Engineer: How does an antibody grip helices that mix long, charged side chains with exposed hydrophobic ones? That is the problem posed by this PIN domain-containing protein.

The target sequence is: MSRTSRAKLHQPRQRVFVFDSEALSKAIQGDREMTALVKAAPRLDIPIVTSALTTLEAWNPSDTSRQALWNWTLSRIRIVHTDDQVIATARDMLKTAGLHGHKYAIDAVLAAVAAREAAQGAQATVFTSDTDDLHQLLAGRPVRVEKV

The starting Fv is: VH: DVQLQESGPSLVKPSQTLSLTCSVTGDSITYGEWSWIRKFPGNRLEYMGYVFYFGMAFYNPSLKSRISITRDTSKNQYYLDLNSVTTEDTATYYCANGFSEYWGQGTLVTVSA VL: DIVLTQSPATLSVTPGNSVSLSCRASQSISGGLHWYQQKSHESPRLLIKFVSLLASGIPSRFSGSGSGTDFTLSINSVETEDFGMYFCQQDDDIPDTFGGGTKLEIK

Predicted complex (target, then binder):
Amino acid sequence: MSRTSRAKLHQPRQRVFVFDSEALSKAIQGDREMTALVKAAPRLDIPIVTSALTTLEAWNPSDTSRQALWNWTLSRIRIVHTDDQVIATARDMLKTAGLHGHKYAIDAVLAAVAAREAAQGAQATVFTSDTDDLHQLLAGRPVRVEKV
Amino acid sequence: DVQLQESGPSLVKPSQTLSLTCSVTGDSITYGEWSWIRKFPGNRLEYMGYVFYFGMAFYNPSLKSRISITRDTSKNQYYLDLNSVTTEDTATYYCANGFSEYWGQGTLVTVSA
Amino acid sequence: DIVLTQSPATLSVTPGNSVSLSCRASQSISGGLHWYQQKSHESPRLLIKFVSLLASGIPSRFSGSGSGTDFTLSINSVETEDFGMYFCQQDDDIPDTFGGGTKLEIK
Repeated sequence: MSRTSRAKLHQPRQRVFVFDSEALSKAIQGDREMTALVKAAPRLDIPIVTSALTTLEAWNPSDTSRQALWNWTLSRIRIVHTDDQVIATARDMLKTAGLHGHKYAIDAVLAAVAAREAAQGAQATVFTSDTDDLHQLLAGRPVRVEKV
Repeated sequence: DVQLQESGPSLVKPSQTLSLTCSVTGDSITYGEWSWIRKFPGNRLEYMGYVFYFGMAFYNPSLKSRISITRDTSKNQYYLDLNSVTTEDTATYYCANGFSEYWGQGTLVTVSA
Repeated sequence: DIVLTQSPATLSVTPGNSVSLSCRASQSISGGLHWYQQKSHESPRLLIKFVSLLASGIPSRFSGSGSGTDFTLSINSVETEDFGMYFCQQDDDIPDTFGGGTKLEIK
């Protein structure tokens, strides 16, 4: 444990980008800046991560003209399952922030995914349109939040 | 609207460094992908590379030993430096934004003794 | 490198007729395939991104289709302003590459 922890402290931190549903929706709709992130980040060894719930929220089966863009985008994004650890972290975030899960459940799951990346030593950045909610849920954890 | 404009020399001697500037108006280069693309005689296009968020740069591996793409966000400009040029580097050089929706006018650069 | 082979090299058409331009990739592409037009003495212009998504301001007579290794740009009822060079480009895999182009000219 100690040797592994010390090695992490002396290595450059890897960047990880975390997309919420708005960021993912912009990417699959062809937004210039979001598609540029999807193209460039993996080529620069910056993984893009999202929760499985985010992909459900962004899915639009009626828009067949964007199928190739959807395929291209999702092939470059790592989808994180909602497991017991993620849910427990999300509940803890809601409790600490004083927020109710009925309104904030999906944001809390995404924040928990981002927090897990940071806990594993990554320099995590969440891309979102709702920076205030993400800041509250993350509560001083070492996760950057960028507005889209 | 977004506009891109290349500037720099039109004639460069072999073994020298080709240096070009792209000036951008109507959008900030802080975000997105800002590219250099060249067109050789005979209509062959080559994607050279880009500068990206945080000033990170990606280069076509065929050019990696000779190319540098940098930016100055305070001037809203980004730059191409291509070292050790030969006559095979004679081309029209374009700057373009991500997914090349906006292109500059292009500047012909001739490499000749 | 993914090689993009465009055919035909030159396509002659009478205005008002429809045409299809082919782009064939040397390996499968998951969707990062784009089409550009370049008229004489002009910069390239994006027509289609991600196989089938029409770029802003491009007339609906342009359309794109395909998957895997075979992609098509279609122009329904060619207009005189459509003559010029057409290039496909992929950014699915490193390095980004362009096809050799198809020249669309008046018959």

Analyst: Every structure and binding effect here is computed, not measured. Numbering runs sequentially along each chain. Binder residues carry HC or LC, for heavy or light chain, and unlabelled residues belong to the target.

Engineer: LC Gly31 in CDR-L1 grazes Ala68 and Trp72, and LC Val51 in CDR-L2 packs against Ala68. Could you help me understand how LC p.Gly31Trp with LC p.Val51Met affects recognition?

Analyst: Predicted recognition suffers greatly. The tryptophan reaches Asn71 and Trp72, but the methionine finds no steady partner. The extra bulk may fit poorly against this helix.

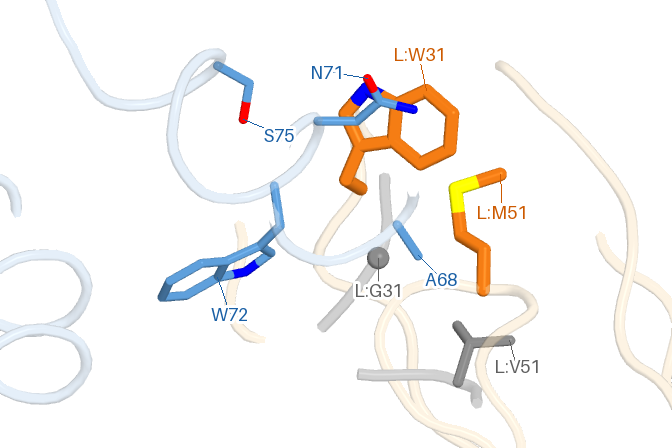
LC p.Gly31Trp and LC p.Val51Met beside Ala68, Asn71, Trp72 and Ser75, with old side chains gray, new ones orange and target residues blue. Dashes in these pictures mark polar contacts in a single prediction; the description keeps to bonds found in a majority of the models.

Engineer: HC Phe58 in CDR-H2 rests on Arg43 and Leu44, and LC Phe50 in CDR-L2 on Thr35, Leu69 and Trp72. Would HC p.Phe58Tyr with LC p.Phe50Val disrupt binding?

Analyst: Yes, modelled binding weakens. The tyrosine only skims its partners, while the valine trades Thr35 for Ala68. An added hydroxyl or a lost ring could each loosen the packing.

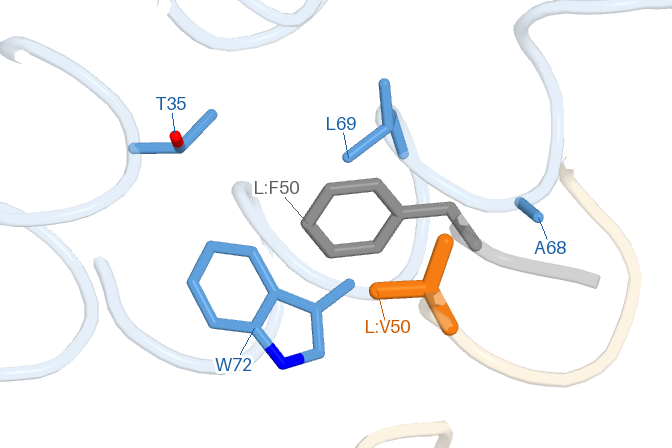
LC p.Phe50Val with Thr35, Ala68, Leu69 and Trp72.

Engineer: If you tried HC p.Phe58Val, at that same spot, with LC p.Leu53Ile, where the CDR-L2 leucine touches Arg66, what would you anticipate?

Analyst: A predicted improvement, making this the baseline. The valine keeps Arg43 and Leu44, and the isoleucine adds Leu69. HC Tyr50 gains a hydrogen bond to Arg43, and LC Ser30 one to Ser75. Compact branched side chains may let the surfaces settle together, though the credit cannot be divided.

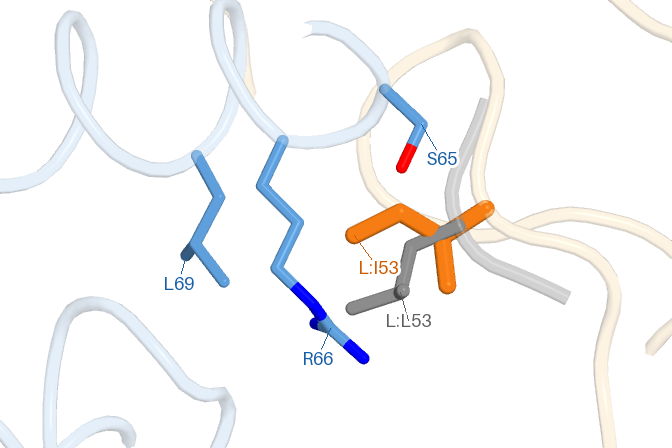
LC p.Leu53Ile with Ser65, Arg66 and Leu69.

Engineer: HC Glu33 in CDR-H1 forms a salt bridge with Lys39, and LC Gly31 still grazes Ala68 and Trp72. Does HC p.Glu33Ile with LC p.Gly31Trp improve binding, or is it a liability?

Analyst: It's a major predicted liability. The binder shifts, placing the isoleucine against the target's Arg32 and Glu33, and the tryptophan against Thr35, Leu69 and Trp72. Losing a charge partner and adding bulk could both displace it.

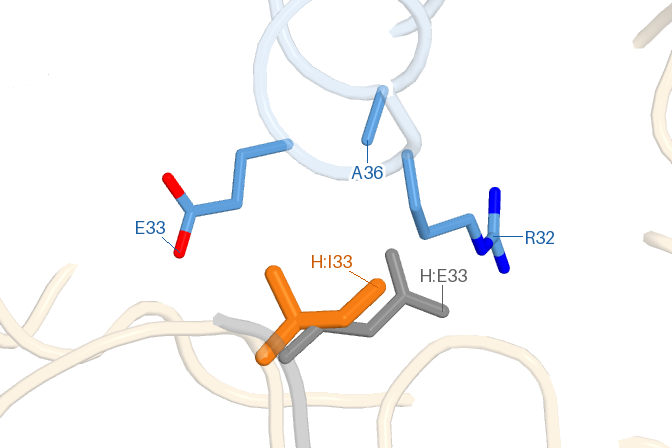
HC p.Glu33Ile with the target's Arg32, Glu33 and Ala36, the old binder laid onto the new pose.

Engineer: HC Ala57 in CDR-H2 brushes Leu44, and LC Ile53 covers Arg66 and Leu69. How is recognition affected by HC p.Ala57Gly with LC p.Ile53Ala?

Analyst: It suffers in the prediction. The glycine still brushes Leu44, but the alanine merely skims Ser65, and HC Tyr50 loses its bond to Arg43. Alanine is probably too short to replace isoleucine's packing.

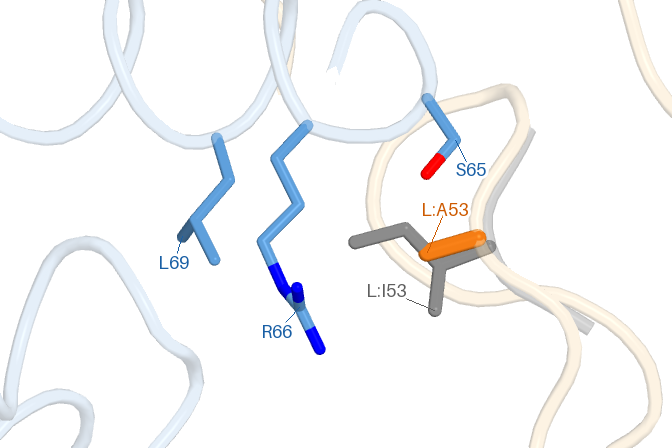
LC p.Ile53Ala with Ser65, Arg66 and Leu69.

Engineer: HC Tyr53 in CDR-H2 lies against Phe17, Leu37 and Phe127. LC Asp92 in CDR-L3 holds Arg76 by a salt bridge and a backbone hydrogen bond. Would HC p.Tyr53Ile with LC p.Asp92Thr disrupt binding?

Analyst: Yes, binding is expected to weaken. The isoleucine keeps Leu37 and Phe127, while the threonine keeps only the backbone bond. The missing charge opposite Arg76 is a plausible cause.

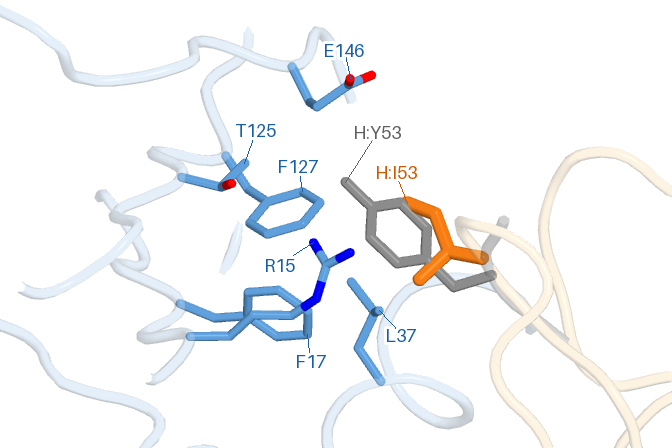
HC p.Tyr53Ile with Arg15, Phe17, Leu37, Thr125, Phe127 and Glu146.

Engineer: HC Ser28 in CDR-H1 has no steady contact, and LC Gly31 sits lightly by Ala68 and Trp72. What would you anticipate from HC p.Ser28Lys with LC p.Gly31Pro?

Analyst: A steep predicted decline. No reliable pose emerges, so contacts cannot explain it. All three variants replacing LC Gly31 fare badly, suggesting a need for glycine's size or flexibility, although each carries another mutation.

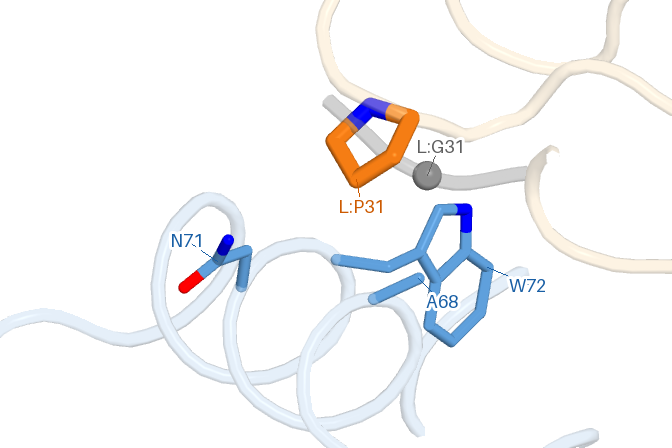
LC p.Gly31Pro with Ala68, Asn71 and Trp72.

Engineer: HC Phe52 in CDR-H2 contacts Leu37, Ala40 and Leu44. LC Asp91 in CDR-L3 pairs with Lys39 and makes a backbone hydrogen bond to Arg43. Is HC p.Phe52Tyr with LC p.Asp91Met an improvement or a liability?

Analyst: Neither; it's computed as neutral, so the baseline stays. The tyrosine trades Leu44 for Ala36 and hydrogen-bonds to Leu37's backbone. The methionine keeps the backbone bond and packs against Lys39 and Trp72. These gains may offset the lost salt bridge.

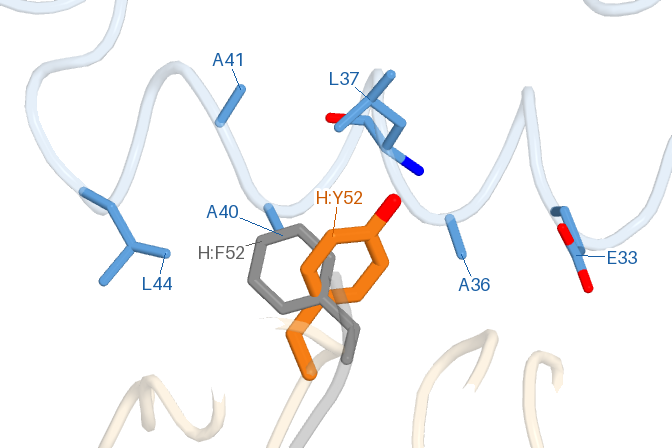
HC p.Phe52Tyr with the target's Glu33, Ala36, Leu37, Ala40, Ala41 and Leu44.

Engineer: HC Tyr31 in CDR-H1 leans on the target's Glu33, and HC Tyr53 on Phe17, Leu37 and Phe127. Could you explain what HC p.Tyr31Lys with HC p.Tyr53Ser does to recognition?

Analyst: Predicted recognition looks essentially the same. The lysine packs against that glutamate, and the serine just grazes it. Either the hydrophobic contacts of HC Tyr53 matter little, or the positive charge compensates.

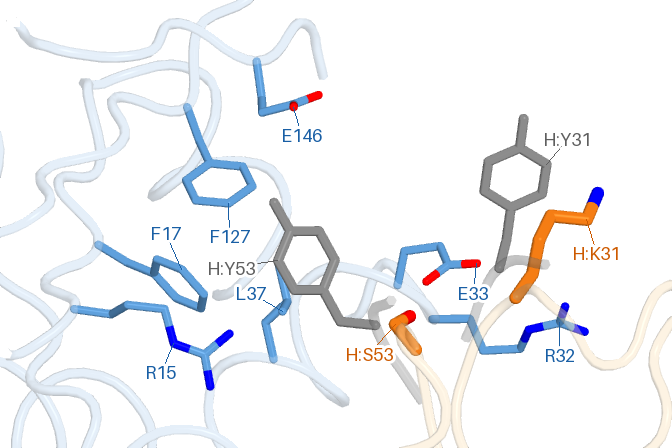
HC p.Tyr53Ser and HC p.Tyr31Lys with the target's Arg15, Phe17, Arg32, Glu33, Leu37, Phe127 and Glu146.

Engineer: The baseline retains HC Tyr53 on that patch, and LC Phe50 on Leu69 and Trp72. Would HC p.Tyr53Asp with LC p.Phe50Asp disrupt binding?

Analyst: Yes, severely, in the model. HC Asp53 ends up near the target's Glu33, LC Asp50 has no steady contact, and the pose shifts, separating HC Glu33 from Lys39. Charge repulsion and an acid facing a hydrophobic surface probably both hurt.

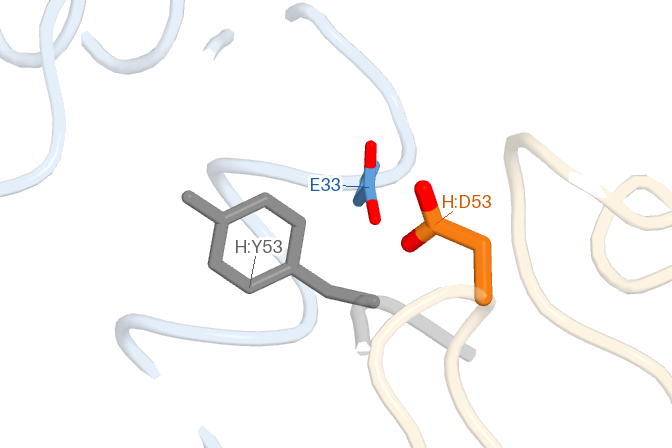
HC p.Tyr53Asp with the target's Glu33, the old binder laid onto the new pose.

Engineer: HC Phe54 in CDR-H2 hardly reaches Glu146, and LC Ile94 in CDR-L3 lies along Arg43. What outcome would you expect from HC p.Phe54Gly with LC p.Ile94Asn?

Analyst: Essentially no predicted change. The glycine makes no lasting contact, the asparagine still lies along Arg43, and LC Asp93 gains a backbone hydrogen bond to that arginine. Neither original side chain seems essential here.

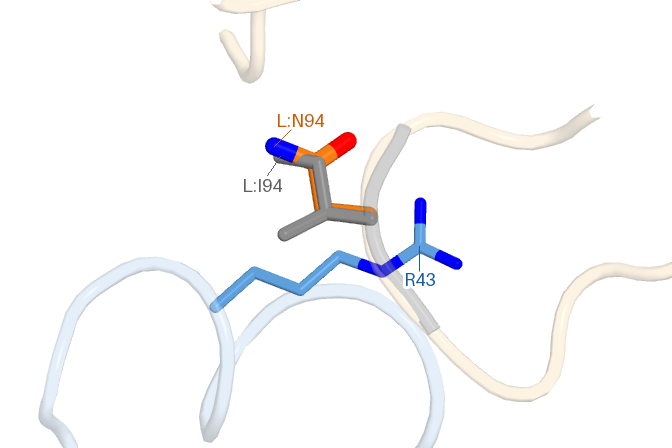
LC p.Ile94Asn with Arg43.

Engineer: LC Asp96 in CDR-L3 forms salt bridges with both Lys39 and Arg43, while HC Phe52 covers Leu37, Ala40 and Leu44. Does LC p.Asp96Tyr with HC p.Phe52Tyr help or hinder?

Analyst: It's a serious predicted liability. HC Tyr52 again bonds to Leu37's backbone, but LC Tyr96 only packs against Lys39, and both bridges disappear. Since HC p.Phe52Tyr also appears in a neutral variant, losing the aspartate is the likelier cause.

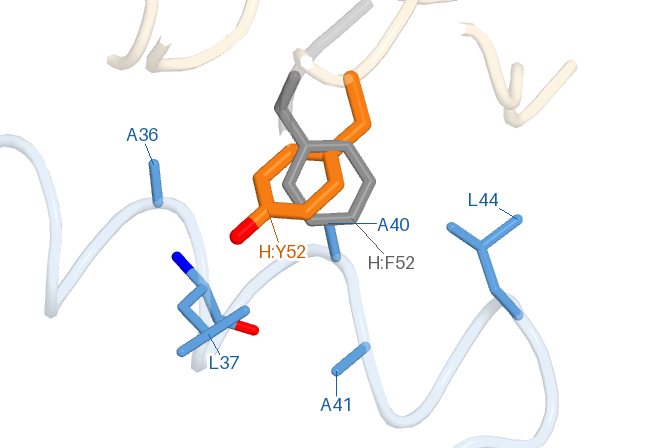
HC p.Phe52Tyr with Ala36, Leu37, Ala40, Ala41 and Leu44.

Engineer: HC Glu33 pairs with Lys39, and HC Asn97 in CDR-H3 brushes Arg32. How does recognition respond to HC p.Glu33Lys with HC p.Asn97Gln?

Analyst: It is predicted to suffer greatly, and no dependable pose remains to inspect. A lysine facing Lys39 would turn attraction into repulsion, though the glutamine may contribute.

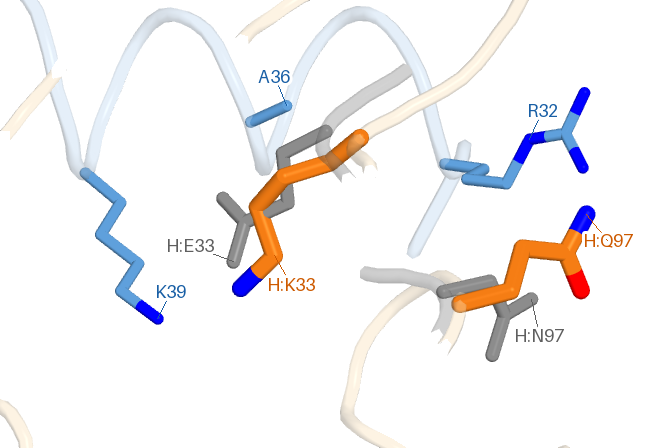
HC p.Glu33Lys and HC p.Asn97Gln with Arg32, Ala36 and Lys39, the variant laid onto the earlier design's pose.

Engineer: HC Asp27 in CDR-H1 makes a salt bridge to Arg32, and LC Gly32 in CDR-L1 skims Trp72. Would HC p.Asp27His with LC p.Gly32Thr disrupt binding?

Analyst: Yes, computed binding falls sharply. The histidine only grazes the target's Arg32 and Glu33. The threonine packs against Trp72, but LC Ser30 loses its hydrogen bonds to Ser75 and Arg76. A crowded loop may compound the lost salt bridge.

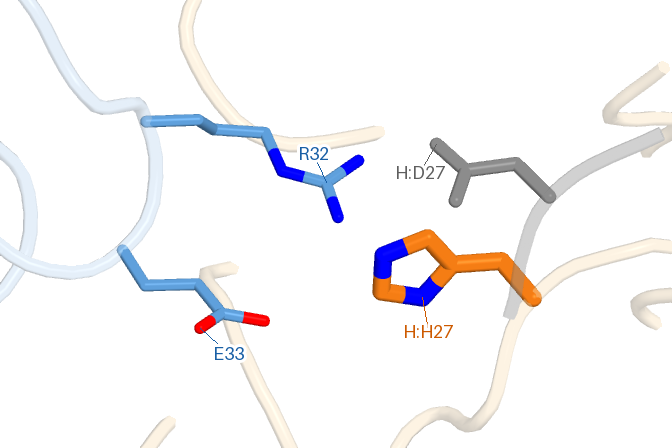
HC p.Asp27His with the target's Arg32 and Glu33.

Engineer: HC Tyr31 rests on the target's Glu33, and HC Phe52 on Leu37, Ala40 and Leu44. If you tried HC p.Tyr31Arg with HC p.Phe52Val, what would you anticipate?

Analyst: An improvement in predicted binding, and a new baseline. The arginine forms a salt bridge with that glutamate despite lying near Arg32. The valine keeps only Ala40, while HC Tyr53 gains Ala36 and the target's Glu33, and HC Phe54 gains Leu37. The smaller residue may let its neighbours approach, but neither mutation is isolated.

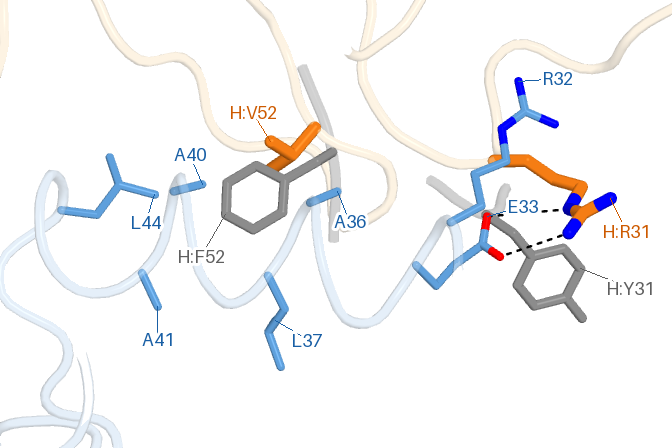
HC p.Phe52Val and HC p.Tyr31Arg with the target's Arg32, Glu33, Ala36, Leu37, Ala40, Ala41 and Leu44.

Engineer: Which design comes out best overall?

Analyst: This last one, carrying HC p.Tyr31Arg, HC p.Phe52Val, HC p.Phe58Val and LC p.Leu53Ile. It is predicted to bind far better than the start, with a confidently modelled interface.

Its sequence is: VH: DVQLQESGPSLVKPSQTLSLTCSVTGDSITRGEWSWIRKFPGNRLEYMGYVVYFGMAVYNPSLKSRISITRDTSKNQYYLDLNSVTTEDTATYYCANGFSEYWGQGTLVTVSA VL: DIVLTQSPATLSVTPGNSVSLSCRASQSISGGLHWYQQKSHESPRLLIKFVSILASGIPSRFSGSGSGTDFTLSINSVETEDFGMYFCQQDDDIPDTFGGGTKLEIK

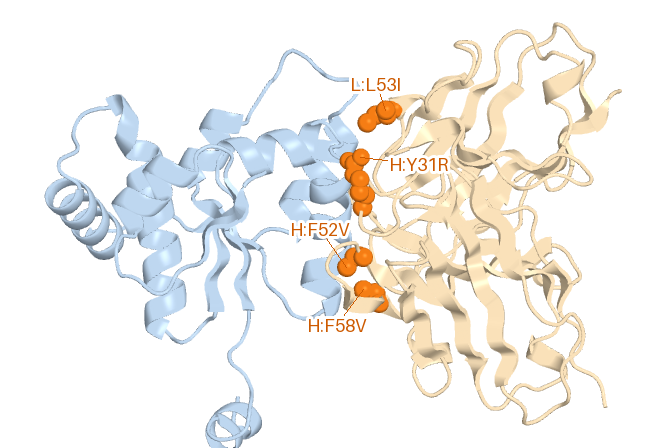
The whole final complex, with the target pale blue, the binder pale orange and side chains that differ from the start as orange spheres.

Engineer: So what does this target want from a binder?

Analyst: The mutations all come in pairs, so single-position lessons are inferences. The predictions favor acids opposite its basic residues: HC Glu33 and LC Asp96 at Lys39, the latter also at Arg43, HC Asp27 at Arg32, and LC Asp92 at Arg76. LC Asp91 appears more negotiable. Arginine at HC 31 suits the target's Glu33.

They also favor compact valines at HC 52 and HC 58 around Ala40, with LC Phe50 and LC Ile53 covering Leu69 and, respectively, Trp72 and Arg66. They argue against replacing the glycines at LC 31 and LC 32 beside Trp72, placing acids at HC 53 or LC 50, and putting a positive charge opposite Lys39.